The target is large ribosomal subunit protein eL31 (rpl31e) from Aeropyrum pernix.

Target sequence: MPSEGTWVYVVNLRRVYWGRRTRRAIRAVRMVREFVRRHTKADEVVIDNELNNYIWSRSREKPPARVKIIVSIREEEPEEGGERIRKAVVRLAGRKLRPGRYKG

Starting antibody Fv, numbered sequentially along each chain: VH: QVQLQQSGPRLVRPSQTLSLTCAISGDSVSSDSAAWSWIRQSPSRGLEWLGRTYYKSKWYNDYAVSVKSRITVNPDTSRNQFTLQLNSVTPEDTALYYCARLDYRSFGDYFDYWGQGTLVTVSS VL: QSALTQPASVSGSPGQSITISCTGTSSDVGGWYYVTWYQQHPDKAPKVLLYYVSHKPSGVSSRFSGSKSGNTASLTISGLQAEDQADYHCSSYTYSSTWVFGGGTKLTVL

Co-folded model of the target and the binder:
């Protein structure tokens, strides 16, 4: 995986509907976070407010079945003496934006 | 072609509420592909993003920390416009006020259409 | 004052290259690739030059380029022309899901 860059993914969230209804939106946000960690090896994942609002927009029981996201990866120098950390920031992608790699 | 046409008073007294309106043609205020913002400009502060309203299955707002306690941005779907209300103004709120569209349809999000600007003076 | 720091003014002669810096924090310029540069001529609204650090909208001259390193973004104008004399503003998205701007840079073409 390149150290920095931008990717667009579609995340399938349908499995949240197989569990408890009252936790679906919470689990949907968790699924996005875990998807990003797995695909980018990020140490930290920051979910933008607009993406979170979209997932919760109808109710905690009715998250979208799929969500398209933009993921921007950056490595940061932590406090003195630490290893660099890999941070992913995640936003809601426009509907017509194609999945794939984009450069920043 | 998207156009943003601003209206509202040019002089407001201290402690009053500044109210501006931005009428939209060529797009819908309720489009889920855009956000509608107010941005002001003054010699001392430069450009300053104030806040936005946007529709994602329901209406949401985000506001700059510096004005969050005093600002409201509201859509008006029947007139296809959005408004700024800034309460308890002081002379430091004197500025050229712009409305602007942020377009989510393109990669990279930027303010692509701006209103003509309204110079608002806060003075007694 | 402004959340992002830009030099107040820069100048250059026709044909030269100049660079305008925009310094923020790890929560804005350093944390996001949503960095935008606007050009503003007198009595006009700002017009986008670059977005997502370095991407150009249709119609923007190839003489404009952008980059970032750490918490600092840069706009470079090569082959400076008289019409480039304007104010230049940077902006960035933030971790608070807001936008912040730099204080602006006045470019004078000598």
């Amino acid at each position: 995986m390149p150290s920095e860059g931008t990717w667009v993914y579609v995340v399938n969230l349908r499995r949240v509907y197989w569990g408890r209804r009252t936790r679906r939106a919470i689990r949907a946000v968790r699924m996005v976070r875990e998807f990003v960690r797995r695909h980018t090896k990020a140490d930290e994942v920051v979910i933008d407010n607009e993406l979170n609002n979209y997932i919760w927009s109808r109710s905690r029981e009715k998250p979208p079945a799929r969500v398209k996201i933009i993921v921007s990866i950056r490595e940061e120098e932590p406090e003195e003496g630490g290893e660099r950390i890999r941070k992913a920031v995640v936003r809601l992608a426009g509907r017509k934006l194609r999945p794939g790699r984009y450069k920043g | 072609q998207v156009q943003l046409q601003q209206s509202g008073p040019r002089l407001v007294r201290p402690s009053q509420t500044l109210s501006l309106t931005c009428a939209i043609s060529g797009d819908s205020v309720s489009s889920d592909s855009a956000a509608w913002s107010w941005i002001r400009q003054s010699p001392s502060r430069g450009l300053e993003w104030l806040g936005r309203t946007y529709y994602k299955s329901k209406w949401y707002n985000d506001y700059a920390v510096s004005v969050k306690s005093r600002i409201t941005v509201n859509p008006d779907t029947s007139r296809n416009q959005f408004t700024l209300q800034l309460n308890s103004v002081t002379p430091e709120d004197t500025a050229l006020y712009y409305c602007a569209r942020l377009d989510y349809r393109s990669f990279g999000d930027y303010f692509d259409y701006w209103g003509q600007g309204t110079l608002v003076t806060v003075s007694s | 004052q402004s959340a992002l720091t830009q030099p107040a003014s820069v100048s250059g002669s026709p044909g030269q290259s100049i660079t305008i810096s925009c310094t923020g924090t790890s929560s804005d310029v350093g944390g996001w690739y949503y960095v935008t540069w606007y050009q503003q001529h007198p009595d006009k609204a700002p017009k986008v030059l670059l977005y997502y650090v370095s991407h150009k909208p249709s119609g923007v001259s190839s003489r404009f380029s952008g980059s970032k390193s750490g918490n600092t973004a840069s706009l470079t104008i090569s082959g400076l022309q008289a019409e480039d004399q304007a104010d230049y503003h940077c902006s960035s998205y933030t971790y608070s899901s807001t936008w912040v701007f730099g204080g602006g840079t006045k470019l004078t073409v000598l």

All structures and binding outcomes here are computed predictions, not measurements.

## Step 1: D109M and G31E

Q: In the starting design, our baseline, heavy-chain Asp109 forms a salt bridge with target Arg91, and light-chain Gly31 grazes target Arg74 and Val89. Do the replacements D109M and G31E together affect binding?

A: They seem to: predicted binding weakens greatly, so the baseline stays. The variant has no reliable modelled placement, leaving no contacts to inspect. Losing the salt bridge or crowding the glycine's space could be responsible, but the two cannot be separated.

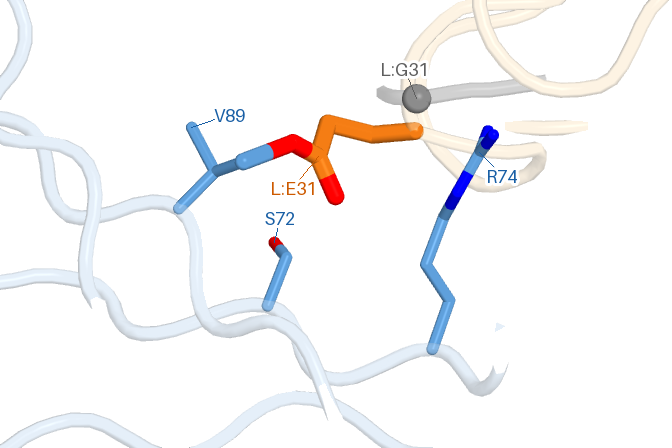
Light-chain G31E is shown with the old residue in gray, the new in orange, and target Ser72, Arg74 and Val89 in blue. The close-ups each come from a single predicted structure, whose polar contacts are dashed; some don't hold up in repeat predictions, and the text doesn't count them.

## Step 2: D109W and Y33D

Q: Heavy-chain Asp109 still pairs with target Arg91, while light-chain Tyr33 rests against target Ser72 and hydrogen-bonds to the Ile73 backbone. Where does a variant with D109W and Y33D stand?

A: Ahead of the baseline in predicted binding, and both replacements carry forward. Heavy-chain Trp109 lies against target Arg91, and light-chain Asp33 forms a salt bridge with target Arg74. Aromatic rings and carboxylates both suit arginine, so either replacement, or both, may account for the gain.

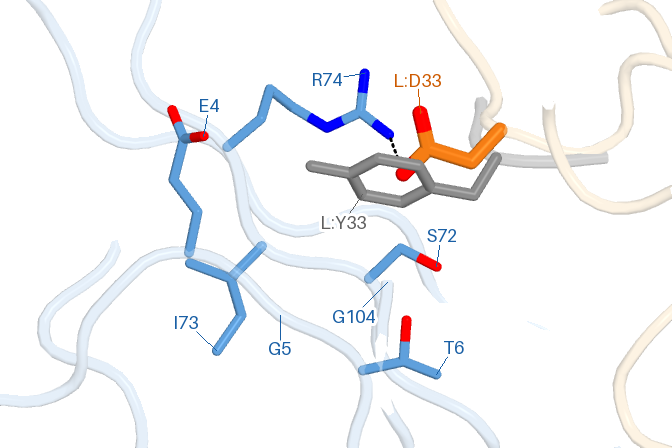
Light-chain Y33D is shown with target residues including Thr6, Ser72, Ile73 and Arg74.

## Step 3: K56R

Q: Heavy-chain Lys56 now has a salt bridge to target Glu50 and leans on Leu92. Would K56R make the binder better?

A: Probably, yes: predicted binding improves slightly, and this becomes the baseline. Arginine keeps the target Leu92 contact, though this structure lacks the salt bridge. Elsewhere, light-chain His55 settles against target Gly104. These contacts do not clearly explain the gain.

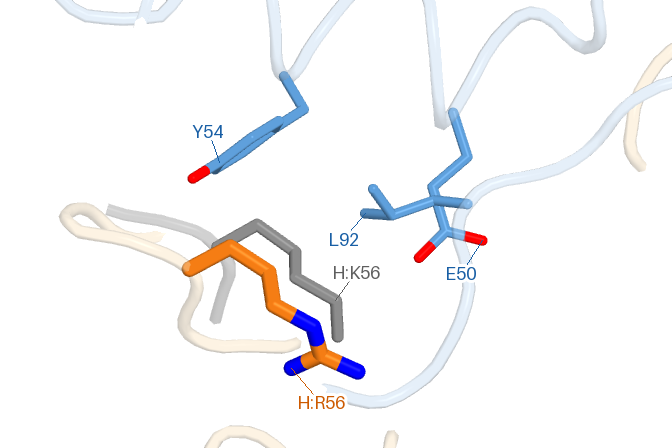
Heavy-chain K56R appears beside target Glu50, Tyr54 and Leu92.

## Step 4: H55W

Q: Light-chain His55 hydrogen-bonds to the backbone of target Lys103 and touches Gly104, at the target's C-terminus. What consequence does H55W have?

A: Predicted binding becomes weaker, so histidine stays. Tryptophan lies against target Tyr102 and Lys103 but loses the hydrogen bond. Heavy-chain Phe107 parts from target Tyr102, and the salt bridge between heavy-chain Asp32 and target Arg95 disappears. The bulky ring may shift the wider interface.

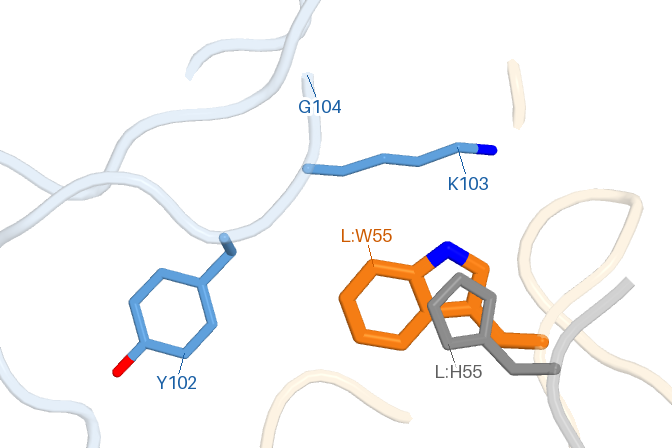
Light-chain H55W is drawn with target Tyr102, Lys103 and Gly104.

## Step 5: H55S

Q: With light-chain His55 still contacting target Lys103 and Gly104, does H55S weaken binding?

A: No, predicted binding looks unaffected, and the baseline stands. Serine makes its own hydrogen bond to target Lys103, which may compensate for the histidine's. Gains and losses elsewhere appear to balance.

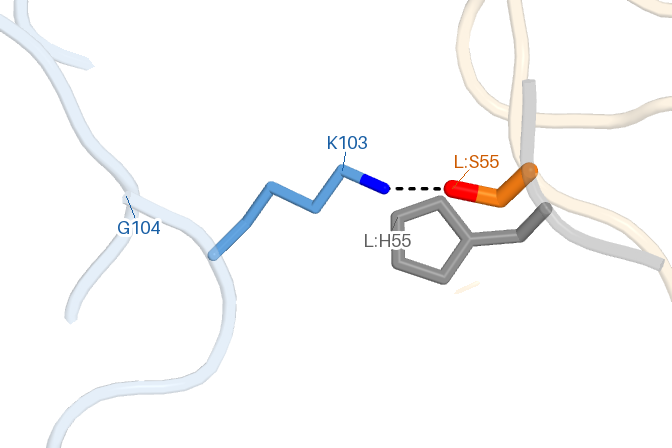
Light-chain H55S is shown with target Lys103 and Gly104.

## Step 6: H55K

Q: Light-chain H55K puts a long, positive side chain where histidine meets target Lys103 and Gly104. Does it affect binding?

A: It doesn't appear to in the prediction, so the baseline is kept. Lysine only brushes target Tyr102, while light-chain Tyr52 gains contact with target Lys103. The histidine's hydrogen bond thus seems dispensable, and its loss alone is unlikely to explain the tryptophan result.

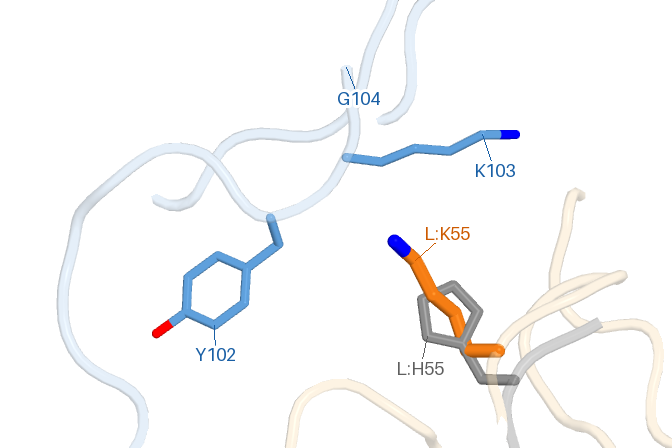
Light-chain H55K appears with target Tyr102, Lys103 and Gly104.

## Step 7: H55N

Q: Light-chain H55N exchanges that same histidine, beside target Lys103 and Gly104, for a compact amide. Where does this variant stand?

A: Slightly ahead in predicted binding, making it the new baseline. Light-chain Asn55 and Ser54 both hydrogen-bond to target Lys103, and heavy-chain Asp62 gains a hydrogen bond to target Asn49. Serine at position 55 also bonds to that lysine without a gain, so the advantage may lie in the additional contacts.

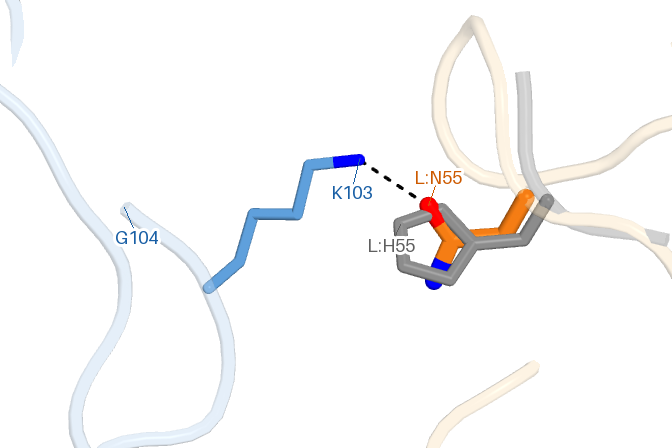
Light-chain H55N is drawn beside target Lys103 and Gly104.

## Step 8: R56H

Q: In this baseline, heavy-chain Arg56 does form a salt bridge with target Glu50, besides touching Leu92. Would R56H make the binder better?

A: Probably not; predicted binding looks unchanged, and arginine stays. Histidine hydrogen-bonds to target Glu50, nestles against target Tyr54 and Leu92, and bonds through its backbone to target Ser57. These contacts plausibly offset the lost charge pair.

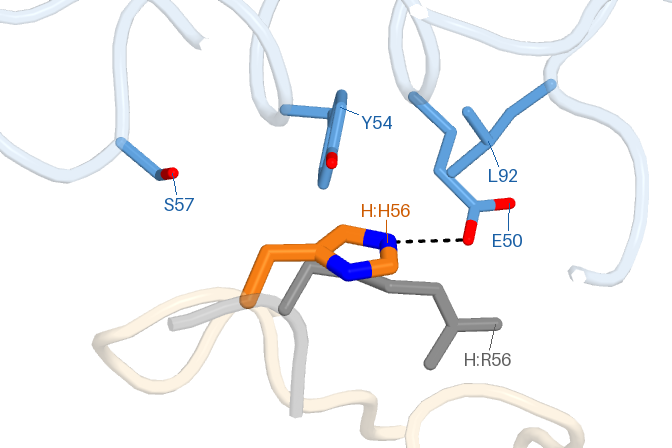
Heavy-chain R56H is shown among target Glu50, Tyr54, Ser57 and Leu92.

## Step 9: R105E

Q: Heavy-chain Arg105, in CDR-H3, sits near target Lys96, another positive charge. What does R105E do to binding?

A: Essentially nothing, by prediction, so the baseline holds. Glutamate fits against target Gly94 and Lys96 and hydrogen-bonds to the backbone of Arg95, Lys96 and Leu97. However, heavy-chain hydrogen bonds to target Asn49, Asn53 and Ser57 are lost, perhaps cancelling the local benefit.

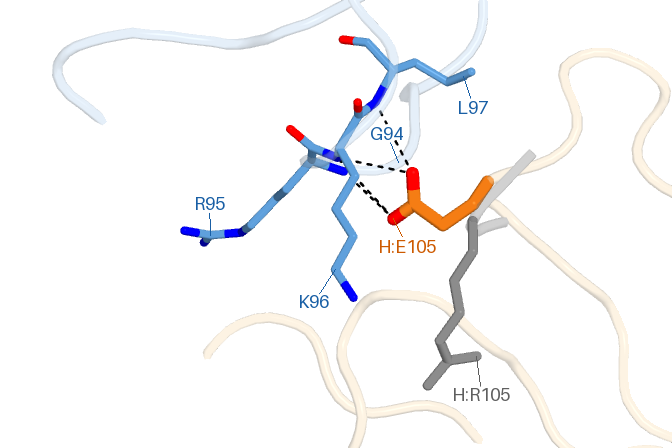
Heavy-chain R105E appears with target Gly94, Arg95, Lys96 and Leu97.

## Step 10: R105S

Q: Heavy-chain R105S swaps the arginine near target Lys96 for a small, neutral residue. Does it weaken binding?

A: No, computed binding looks unaffected, and the baseline remains. Serine scarcely reaches target Lys96 and Leu97. Removing the like charge is apparently not enough to help.

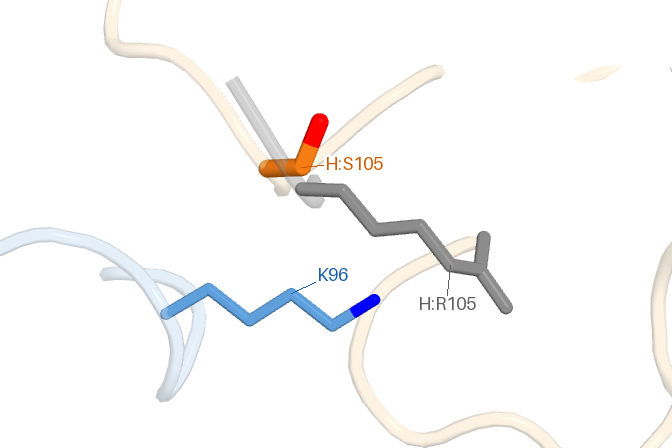
Heavy-chain R105S is shown beside target Lys96.

## Step 11: R105D

Q: Heavy-chain Arg105 still faces target Lys96. Does the replacement R105D affect binding?

A: It seems to: predicted binding improves slightly, and aspartate joins the baseline. It rests against target Gly94 and Lys96 and hydrogen-bonds to the backbone of Arg95 and Lys96. Neighbouring heavy-chain Tyr104 gains a backbone-to-backbone hydrogen bond with target Gly94. Being shorter than glutamate, aspartate may engage this loop while sparing the bonds to target Asn53 and Ser57.

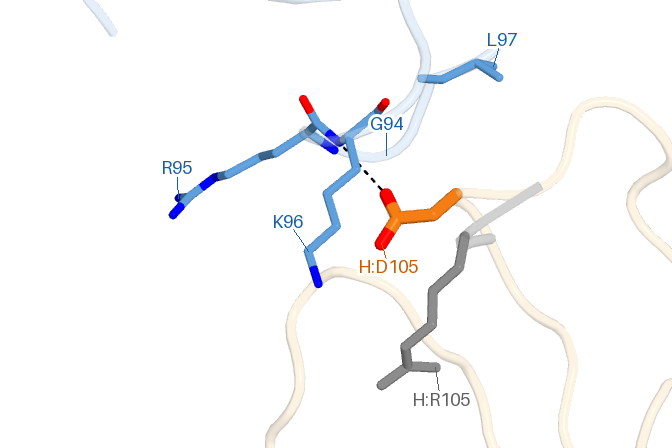
Heavy-chain R105D is drawn with target Gly94, Arg95, Lys96 and Leu97.

## Step 12: W32Y

Q: Light-chain Trp32, in CDR-L1, spreads across target Asp48, Val89 and Arg91. Where does the W32Y variant stand?

A: Behind the baseline in predicted binding, so tryptophan is retained. Tyrosine keeps the target Val89 contact and hydrogen-bonds to Asp48, but no longer covers Arg91. The broader ring is probably worth more on this patch than the added hydrogen bond.

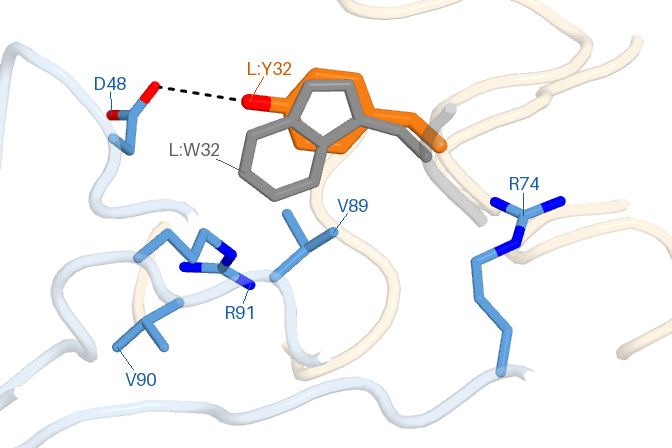
Light-chain W32Y appears with target residues including Asp48, Val89 and Arg91.

## Step 13: Y60Q

Q: Heavy-chain Tyr60, in CDR-H2, lies against Asn53 in a target helix and hydrogen-bonds to its backbone. Would Y60Q make the binder better?

A: Probably not; modelled binding looks unchanged, and the baseline stays. Glutamine only skims target Asn53, Tyr54 and Ser57. A salt bridge gained between heavy-chain Arg52 and target Glu50 may help compensate.

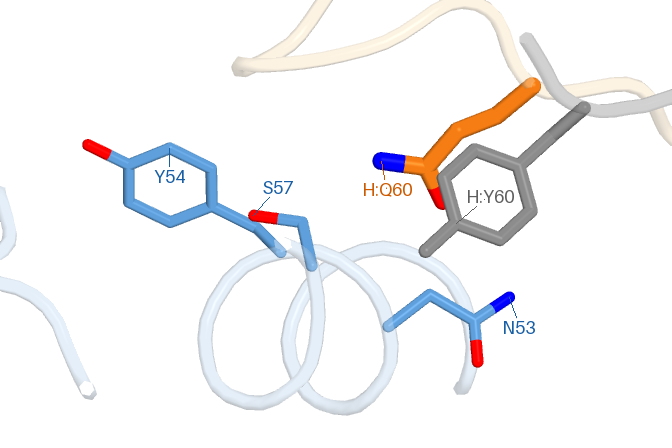
Heavy-chain Y60Q is shown with target Asn53, Tyr54 and Ser57.

## Step 14: Y60S and D105Y

Q: Heavy-chain Tyr60 contacts target Asn53, and heavy-chain Asp105 engages the target loop from Gly94 to Lys96. What consequence do Y60S and D105Y have together?

A: None is evident; predicted binding is about the same, and neither is kept. Serine makes no lasting target contact, while tyrosine leans on target Lys96 without the aspartate's hydrogen bonds. Heavy-chain Arg52 again pairs with target Glu50, possibly offsetting the losses, though the separate effects of the replacements are unknown.

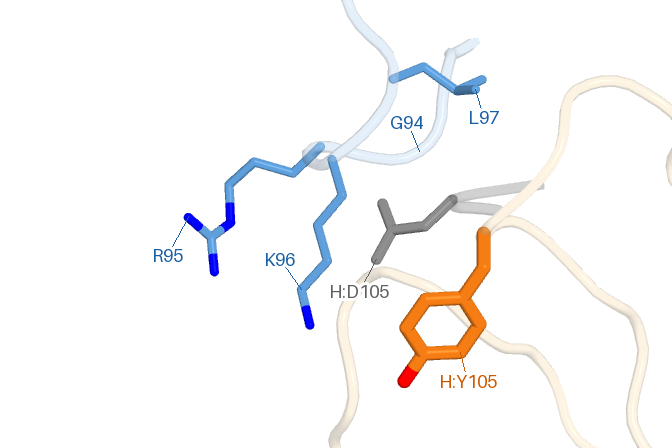
Heavy-chain D105Y is drawn beside target Gly94, Arg95, Lys96 and Leu97.

## The resulting design

The best design overall comes from step 11. It carries heavy-chain K56R, R105D and D109W with light-chain Y33D and H55N, and is predicted to bind far better than the start, with a confidently modelled interface.

Final sequence: VH: QVQLQQSGPRLVRPSQTLSLTCAISGDSVSSDSAAWSWIRQSPSRGLEWLGRTYYRSKWYNDYAVSVKSRITVNPDTSRNQFTLQLNSVTPEDTALYYCARLDYDSFGWYFDYWGQGTLVTVSS VL: QSALTQPASVSGSPGQSITISCTGTSSDVGGWDYVTWYQQHPDKAPKVLLYYVSNKPSGVSSRFSGSKSGNTASLTISGLQAEDQADYHCSSYTYSSTWVFGGGTKLTVL

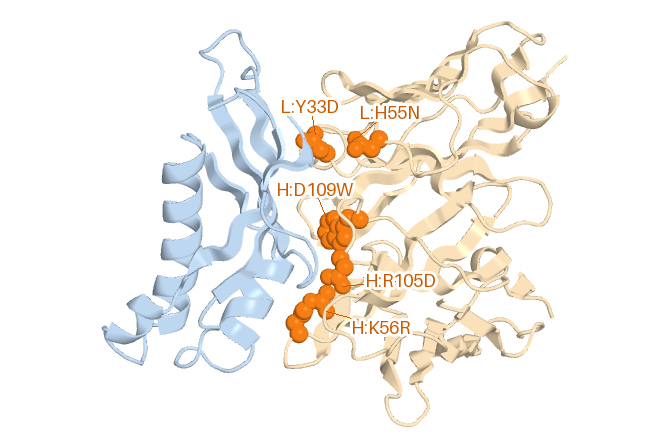
The whole final complex is shown with the target in pale blue, the binder in pale orange, and side chains that differ from the start as orange spheres.

What does this target want from a binder? The predictions favor aromatic side chains over the strand bearing target Val89 and Arg91, supplied by light-chain Trp32 and Tyr34 and heavy-chain Trp109, along with an acid at light-chain 33 facing target Arg74. The clearest gain belongs jointly to the replacements at heavy-chain 109 and light-chain 33.

Smaller predicted gains favor a short acid at heavy-chain 105 for the loop around target Lys96, a compact amide at light-chain 55 for target Lys103, and arginine at heavy-chain 56 near target Glu50. These positions tolerate some alternatives, as does heavy-chain 60.

Positions left unvaried also carry the modelled interface. Heavy-chain Tyr54 and Tyr104 meet target Glu50, heavy-chain Asp32 pairs with target Arg95, and heavy-chain Phe107 covers target Thr6, Ile70 and Tyr102. Light-chain Tyr52, Tyr93 and Tyr95 combine ring contacts with hydrogen bonds.

The predictions argue against shrinking light-chain Trp32 to tyrosine, placing tryptophan at light-chain 55, and combining heavy-chain D109M with light-chain G31E.